Client: The target is the DUF481 domain-containing protein from Octadecabacter, with this sequence: MGYYDGTNGYEITLSYQYSENDSTVDEDSLLYDLEYTRDFGAAYYGFAKLQGTIESIPFDTSDNFLGFGVGYKIYDTRDIQWSVQGGVGYRVADLDTVSDLNEGALSLSSNYSNQINETLAITNDTDIIGSESDTVVYNDLGFNVSMTETLALRTSLVTEYHTDPAPGKDDTDNAFGVSLVYNFN

The starting minibinder is: ERRVYVAQFRFVFETDDGTRYVLITVIIIEDEDGKPTLRIHVVISTNEDFAARVLLRLRRAEERR

Folding the sequences together gives this model.
């Protein structure tokens, strides 16, 4: 959910996942993302964000980030939107790995959207959060195709990289996603 | 009020390079006029938890359009 009054922006994202397999809970997690932005000048903005995950399977864990900084709108047109932002913040995590993490962090982001023509749009979202214990790089490369007035397709390649992943975890995760939307009218 | 129907599928494939997970969500939404919208989301990954996060991102992106 988002709201923008011409100067101030507010974004709220809440996402809950619950999954059972043969009467055993496989997934029970909450993802949240709260963001406030305030424009100053023609292309600059300040931001504050609070984001994280809270999970209960297999162990109770949480990973929270509170950060703030500034952003710059490289493009802000009807067809092209591209902004970059950088800031500092705190990461507070309980990963059930031995001890809780409380550390300062740096944040860099790039958000790109380009409506190339009536049928094709390209998006790329990159987020980097660097801290002493780990640096996380996230990338979502997407293609939106409006095949007809009633049929749309999106494909996404999503990559997440950790310089120092949690025990038992790979340093790189990839996922390929496809979404198809059809309106029967 | 709208009616929403959701079906979810999970497939596991073993390959020489490891396990791959395919998560599928099929959503049918009927508006007040009974006119349906079909949404299908498919995610493939070697990490099931990551696939689930990406699947959710795809569903949310379509909900905002």
């Amino acid at each position: 959910m988002g709201y923008y009054d011409g100067t101030n922006g507010y974004e709220i994202t809440l996402s809950y996942q619950y999954s059972e397999n043969d009467s055993t809970v496989d997934e029970d997690s909450l993802l949240y993302d709260l963001e406030y932005t305030r424009d100053f000048g023609a292309a600059y903005y300040g931001f504050a964000k609070l984001q994280g995950t809270i999970e209960s399977i297999p162990f109770d864990t949480s990973d929270n980030f509170l950060g703030f900084g500034v952003g710059y709108k490289i493009y802000d047109t009807r067809d092209i939107q591209w902004s970059v932002q950088g800031g500092v913040g705190y990461r507070v995590a309980d990963l059930d790995t031995v001890s809780d993490l409380n550390e300062g962090a740096l944040s860099l982001s790039s958000n790109y959207s380009n409506q190339i023509n009536e049928t094709l749009a390209i998006t790329n979202d990159t987020d980097i959060i660097g801290s002493e214990s780990d640096t996380v790089v996230y990338n979502d490369l997407g293609f939106n195709v409006s095949m007809t007035e009633t049929l749309a397709l999106r494909t996404s390649l999503v990559t997440e990289y950790h310089t120092d992943p949690a025990p038992g975890k790979d340093d790189t995760d990839n996922a390929f996603g496809v979404s198809l939307v059809y309106n029967f009218n | 009020e709208r009616r929403v129907y959701v079906a979810q599928f999970r497939f596991v494939f073993e390959t020489d390079d490891g396990t791959r997970y395919v998560l599928i969500t099929v959503i049918i939404i009927e508006d007040e006029d009974g006119k349906p919208t079909l949404r299908i989301h498919v995610v493939i990954s070697t990490n099931e938890d990551f696939a689930a996060r990406v699947l959710l991102r795809l569903r949310r992106a379509e909900e905002r359009r």

Consultant: Every structure and outcome here is a computational prediction about the interface, with nothing measured.

Client: Taking that design as the template, does a candidate with S to L at position 45, R to K at 53 and R to Q at 60 gain or lose affinity?

Consultant: It is predicted to lose a great deal. In the template, strand residue S45 hydrogen-bonds to the backbone of target N174, while on the helix R53 forms a salt bridge with target E160 and R60 rests against target T13. The candidate has no reliable bound arrangement, so no single mutation can be blamed.

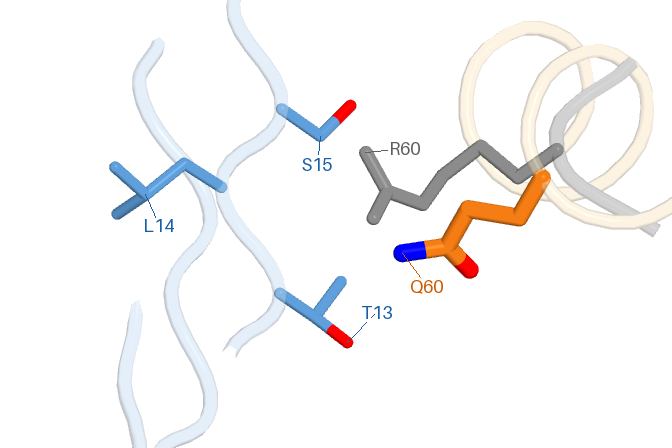
R to Q at position 60 is overlaid on the template's pose, with the old side chain gray, the new one orange and target T13, L14 and S15 blue. In every panel, a dashed line is a polar contact in that particular model; some don't hold up in repeat predictions, and the text doesn't count them.

Client: Rank V to T at position 6 plus R to A at 60 against the template.

Consultant: The candidate is predicted to bind more strongly and becomes the template. Position 6, on the first strand, has no lasting target contact either way, and A60 only grazes target T13, S15 and L31. Binder Q8 gains a hydrogen bond to target S19 and L56 reaches target L31, though R57 loses its salt bridge to target D140. A smaller residue at 60 may let the helix settle differently, but neither mutation is isolated.

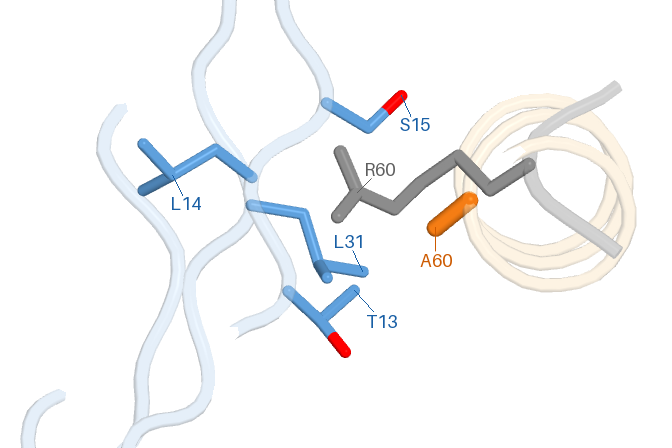
R to A at position 60 is shown beside target T13, S15 and L31.

Client: Would L to D at position 38, R to A at 53 and E to Q at 63 compromise the binder's hold?

Consultant: Yes, severely, according to the prediction, which finds no dependable pose. Binder L38 pairs its backbone with target Y182, and aspartate generally suits strands poorly. Alanine also cannot keep the salt bridge to target E160. Either could matter, whereas helix residue E63 hardly meets the target.

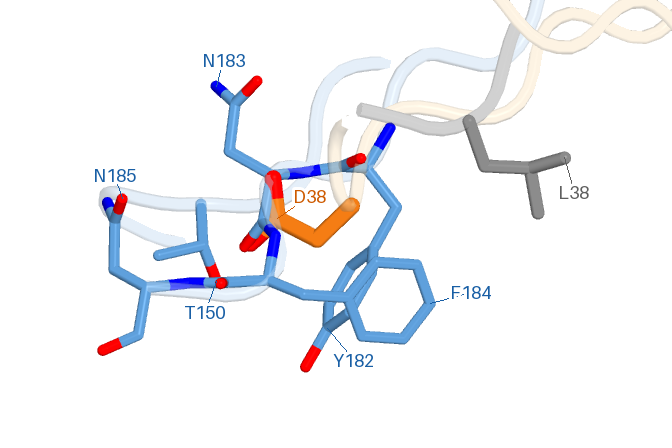
L to D at position 38 is overlaid on the template's pose near target Y182 and F184.

Client: Is it fair to say that F to M at position 50 outperforms the template?

Consultant: No, its predicted binding is far weaker. On the helix, F50 lies against target V158, T159, E160, D173, N174 and A175. Methionine touches the same residues, so the contacts alone don't explain the drop. A flat, rigid ring plausibly covers this patch better than a flexible chain.

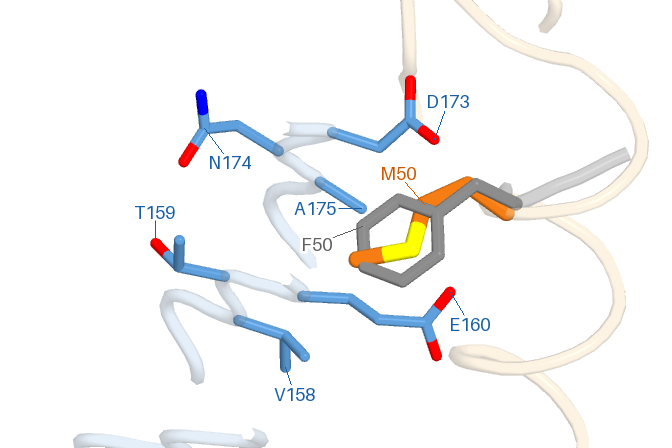
F to M at position 50 is shown against target V158 through E160 and D173 through A175.

Client: Is a candidate with L to I at position 38, I to V at 44 and R to T at 53 a stronger binder?

Consultant: No, it is modelled as weaker. Both strand positions keep their backbone bonds, to target Y182 and F176, and I38 adds contact with target F184. However, T53 loses the salt bridge to target E160, and binder R65 comes near the similarly charged target R154. These electrostatic changes may outweigh the added packing.

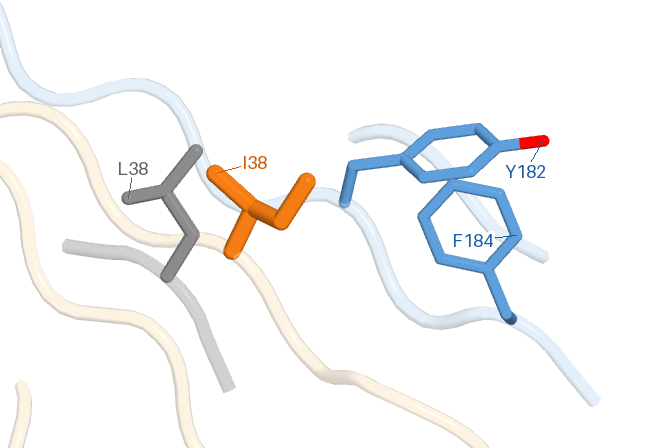
L to I at position 38 is shown with target Y182 and F184.

Client: Does P to V at position 36 make a poorer binder?

Consultant: No, it is predicted to bind better and becomes the template. Both residues pair with the backbone of target F184 and lean against that residue, so the contacts offer no explanation. Valine generally fits a strand better than proline, which may steady this end of the pairing.

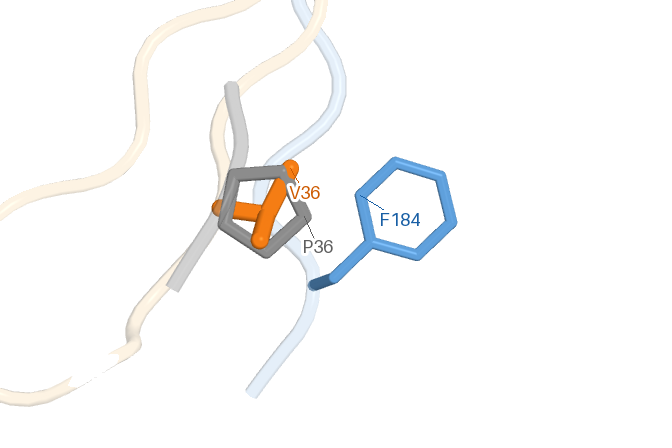
P to V at position 36 is shown beside target F184.

Client: Does L to R at both positions 56 and 58 gain or lose affinity?

Consultant: Neither, by prediction, so the template stays. On the helix, L56 lies against target S15, Y16, Q17 and L31; arginine keeps Q17 and adds a salt bridge to target E55. Position 58 trades target G177 for R154, bringing like charges together. Other helix contacts come and go, and the changes seem to cancel.

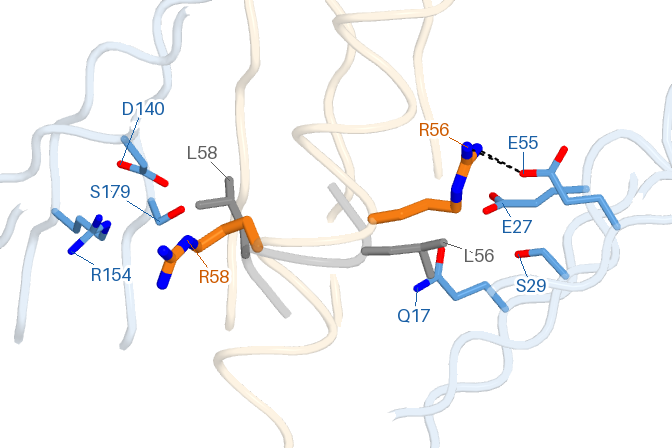
L to R at positions 56 and 58 is shown with target Q17, E55, D140 and R154.

Client: Which binds more strongly, L to R at position 56 alone or the template?

Consultant: The template is predicted to. R56 again reaches target E55, but gives up leucine's broader packing and its backbone hydrogen bond to target S15. The salt bridge apparently doesn't repay that loss. Comparison with the previous candidate suggests that R58 helps when R56 is present.

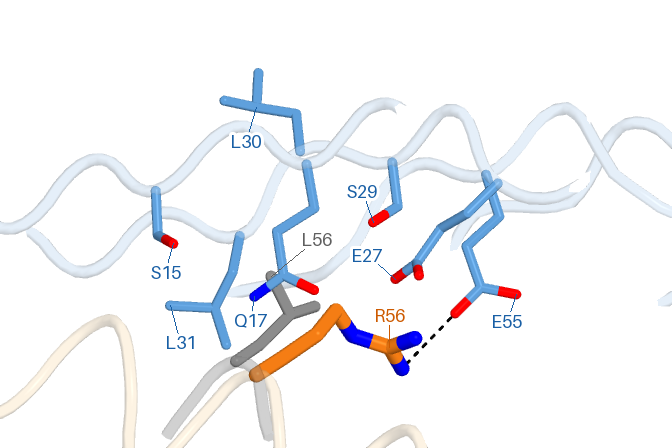
L to R at position 56 is shown among target S15, Q17, L31 and E55.

Client: Would T to L at position 37, L to Q at 38 and R to K at 57 loosen the hold?

Consultant: Yes, a large loss is expected, and no trustworthy complex emerges. In the template, T37 hydrogen-bonds to target N183, L38 pairs with target Y182, and helix residue R57 hydrogen-bonds to target Y138. Leucine lacks threonine's hydroxyl, glutamine makes position 38 polar, and lysine offers less hydrogen bonding than arginine. Any of these could contribute.

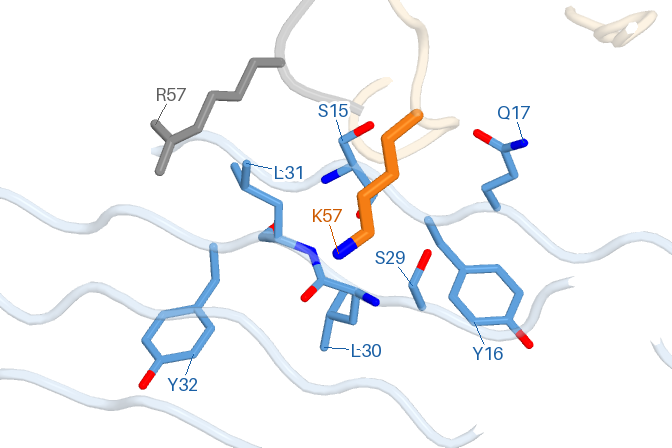
R to K at position 57 is overlaid on the template's pose near target S15, Q17 and L31.

Client: Is it accurate that Q to V at position 8 outperforms the template?

Consultant: No, predicted binding is on par, and the template is kept. Valine loses the first strand's hydrogen bond to target S19, while binder R59 gains one to target Q17. The original bond is perhaps minor or readily offset.

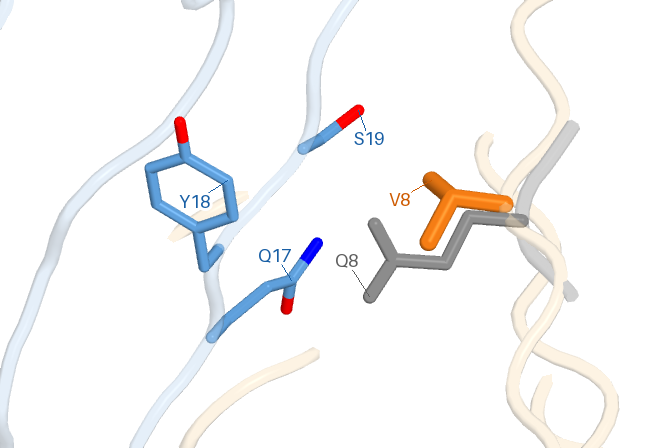
Q to V at position 8 is shown with target Q17, Y18 and S19.

Client: Do L to Q at position 56, L to M at 58 and E to Q at 62 give a stronger binder?

Consultant: No, it is computed to bind about as well, so they aren't carried forward. Q56 exchanges some packing for hydrogen bonds to target S15 and S29, M58 extends from target G177 to V178, and position 62 still touches target V181. Polar contacts can apparently stand in for some of leucine's packing.

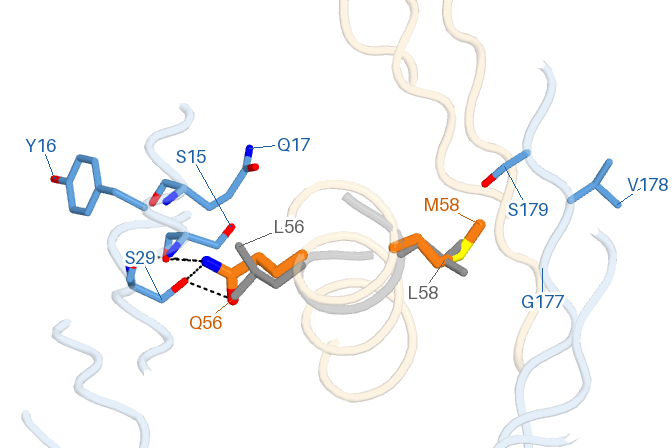
L to Q at position 56 and L to M at 58 are shown with target S15, S29, G177 and V178.

Client: Is the candidate with S to M at position 45 and L to K at 56 a poorer binder?

Consultant: Yes, far poorer in the prediction, with no convincing placement on the target. Methionine lacks the hydroxyl with which S45 can bond to target N174, and lysine may disturb the packing at 56. Since the candidate with leucine at 45 fares similarly, I suspect limited room there, though both carry other mutations.

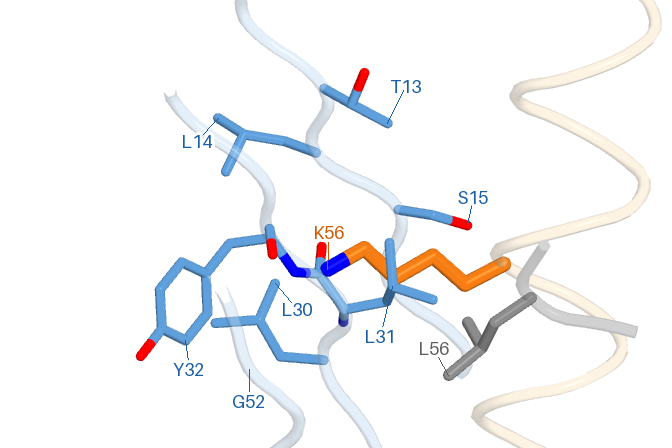
L to K at position 56 is overlaid on the template's pose near target L14, S15 and L31.

Client: Do V to F at position 36 and L to Y at 56 raise or lower affinity?

Consultant: They lower the predicted affinity. F36 keeps valine's contacts with target F184. Y56 shifts toward target L14, leaving Y16, Q17 and L31, while binder R57 also leaves target L31 but regains its salt bridge to target D140. The altered helix packing is a possible cause, although F36 cannot be cleared.

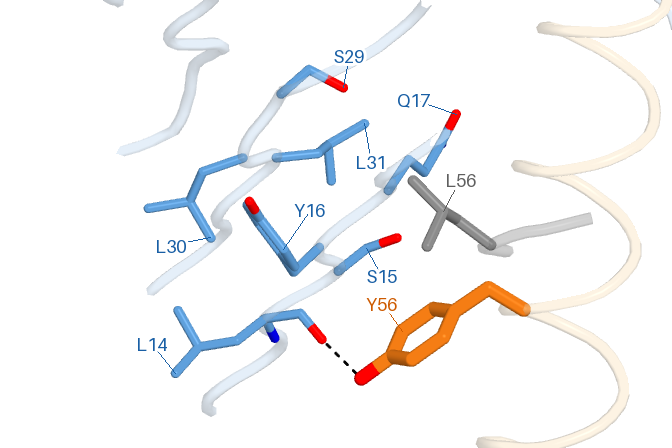
L to Y at position 56 is shown with target L14 through Q17 and L31.

Client: How do K to F at position 35, S to A at 45 and E to R at 62 rank against the template?

Consultant: The template is modelled as stronger. Strand residue F35 gains contact with target N185, but R62 loses target V181. A45 still touches target A175 without bonding to N174; binder T46 bonds there instead, and loop residue N47 loses its hydrogen bond to target D173. The new contacts seem insufficient compensation.

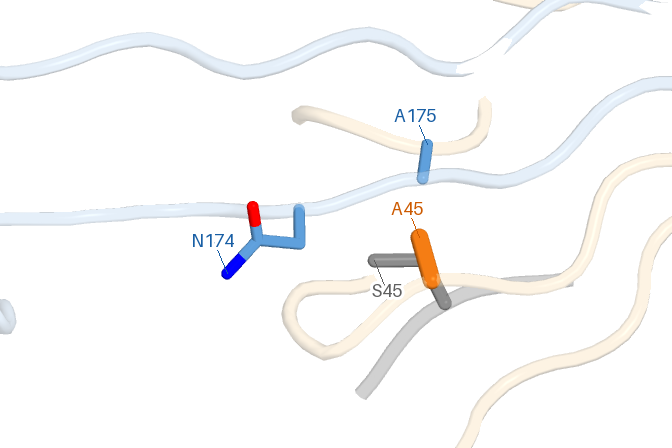
S to A at position 45 is shown beside target N174 and A175.

Client: Would V to A at position 43, S to D at 45 and E to S at 63 compromise binding?

Consultant: Yes, the predicted damage is large, and the pose is uncertain. Binder V43 and E63 only brush the target, which makes position 45 the main suspect: aspartate would put a charge against the backbone of target N174. Alanine at 43 could also weaken the binder's strand.

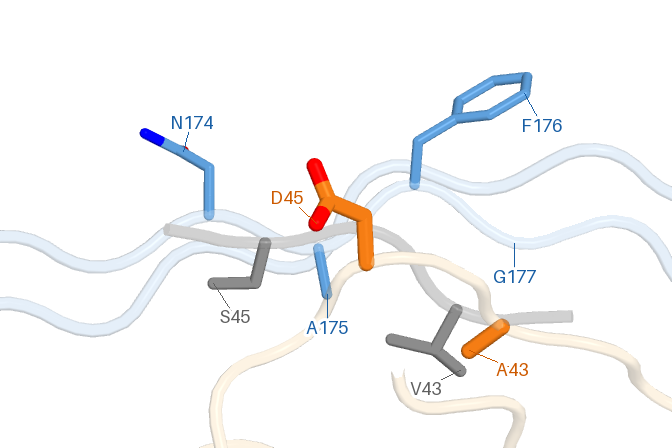
V to A at position 43 and S to D at 45 are shown with target N174 through G177.

Client: Is it fair to say that A to R at position 52, with L to R at 56 and 58, outperforms the template?

Consultant: Yes, it is predicted to bind better and becomes the template. In place of the leucines' packing, R56 forms salt bridges with target E27 and E55, and R58 with target D140, despite nearby target R154. Binder E63 also gains a hydrogen bond to target S15. Only R52 separates this from the earlier candidate with both leucines replaced, so it makes the difference in this setting. Yet it holds no stable target contact, where alanine skims target Q17 and E27, so its effect is presumably indirect.

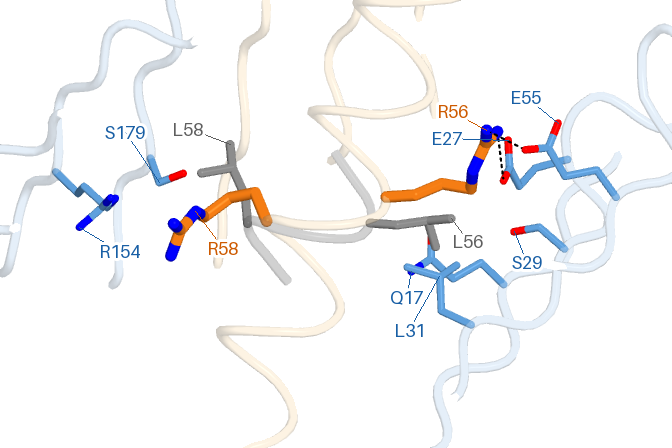
L to R at positions 56 and 58 is shown with target Q17, E27, E55 and R154.

Client: Do R to K at position 58, R to E at 59 and E to I at 63 make a poorer binder?

Consultant: Yes, it is expected to be poorer. K58 gains a hydrogen bond to target S156 but loses the salt bridge to target D140 while staying near R154, which may leave the repulsion uncompensated. E59 largely lets go of target Q17, and I63 swaps the bond to target S15 for packing along target S179 through V181.

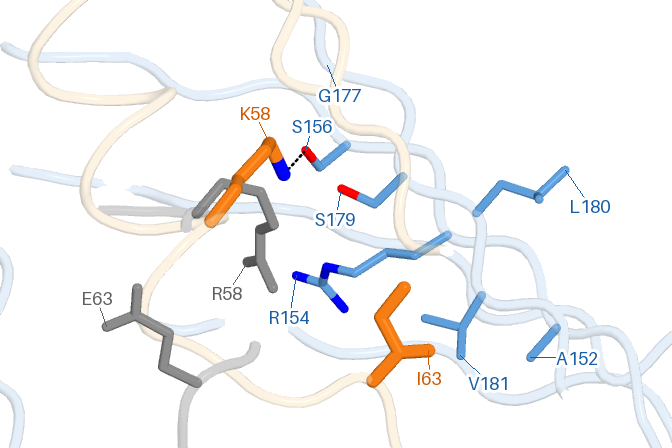
R to K at position 58 and E to I at 63 are shown with target R154, S156 and S179 through V181.

Client: Which design is best overall?

Consultant: It carries V to T at position 6, P to V at 36, A to R at 52, L to R at 56 and 58, and R to A at 60. It is predicted to bind far better than the start, with a confidently modelled interface. Its sequence is: ERRVYTAQFRFVFETDDGTRYVLITVIIIEDEDGKVTLRIHVVISTNEDFARRVLRRRRAAEERR

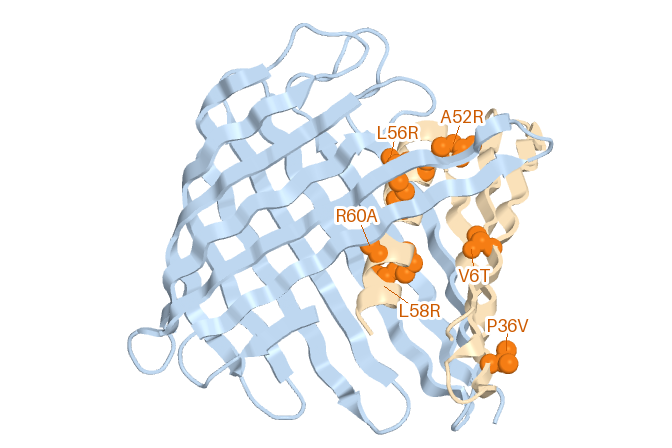
The final complex shows the target in pale blue and the binder in pale orange, with side chains that differ from the start as orange spheres.

Client: What does this target want from a binder?

Consultant: The predictions favor a strand whose positions 36, 38, 40, 42 and 44 pair backbones with the target from F184 back to F176. They prefer valine to proline at 36, and support keeping leucine at 38 and a small hydrogen-bonding serine at 45.

On the helix, they favor phenylalanine at 50, arginine at 53 for target E160, and arginine at 57 for target Y138. Arginines at 56 and 58 reach the target's acidic E27, E55 and D140, but improve on the leucines only alongside R52. Alanine at 60 is favored together with threonine at 6.

They argue against methionine at 50 and against introducing R56 alone. Bulky or charged residues at 45, polar residues at 38 and replacements for R53 also look risky, though that evidence comes only from combined mutations.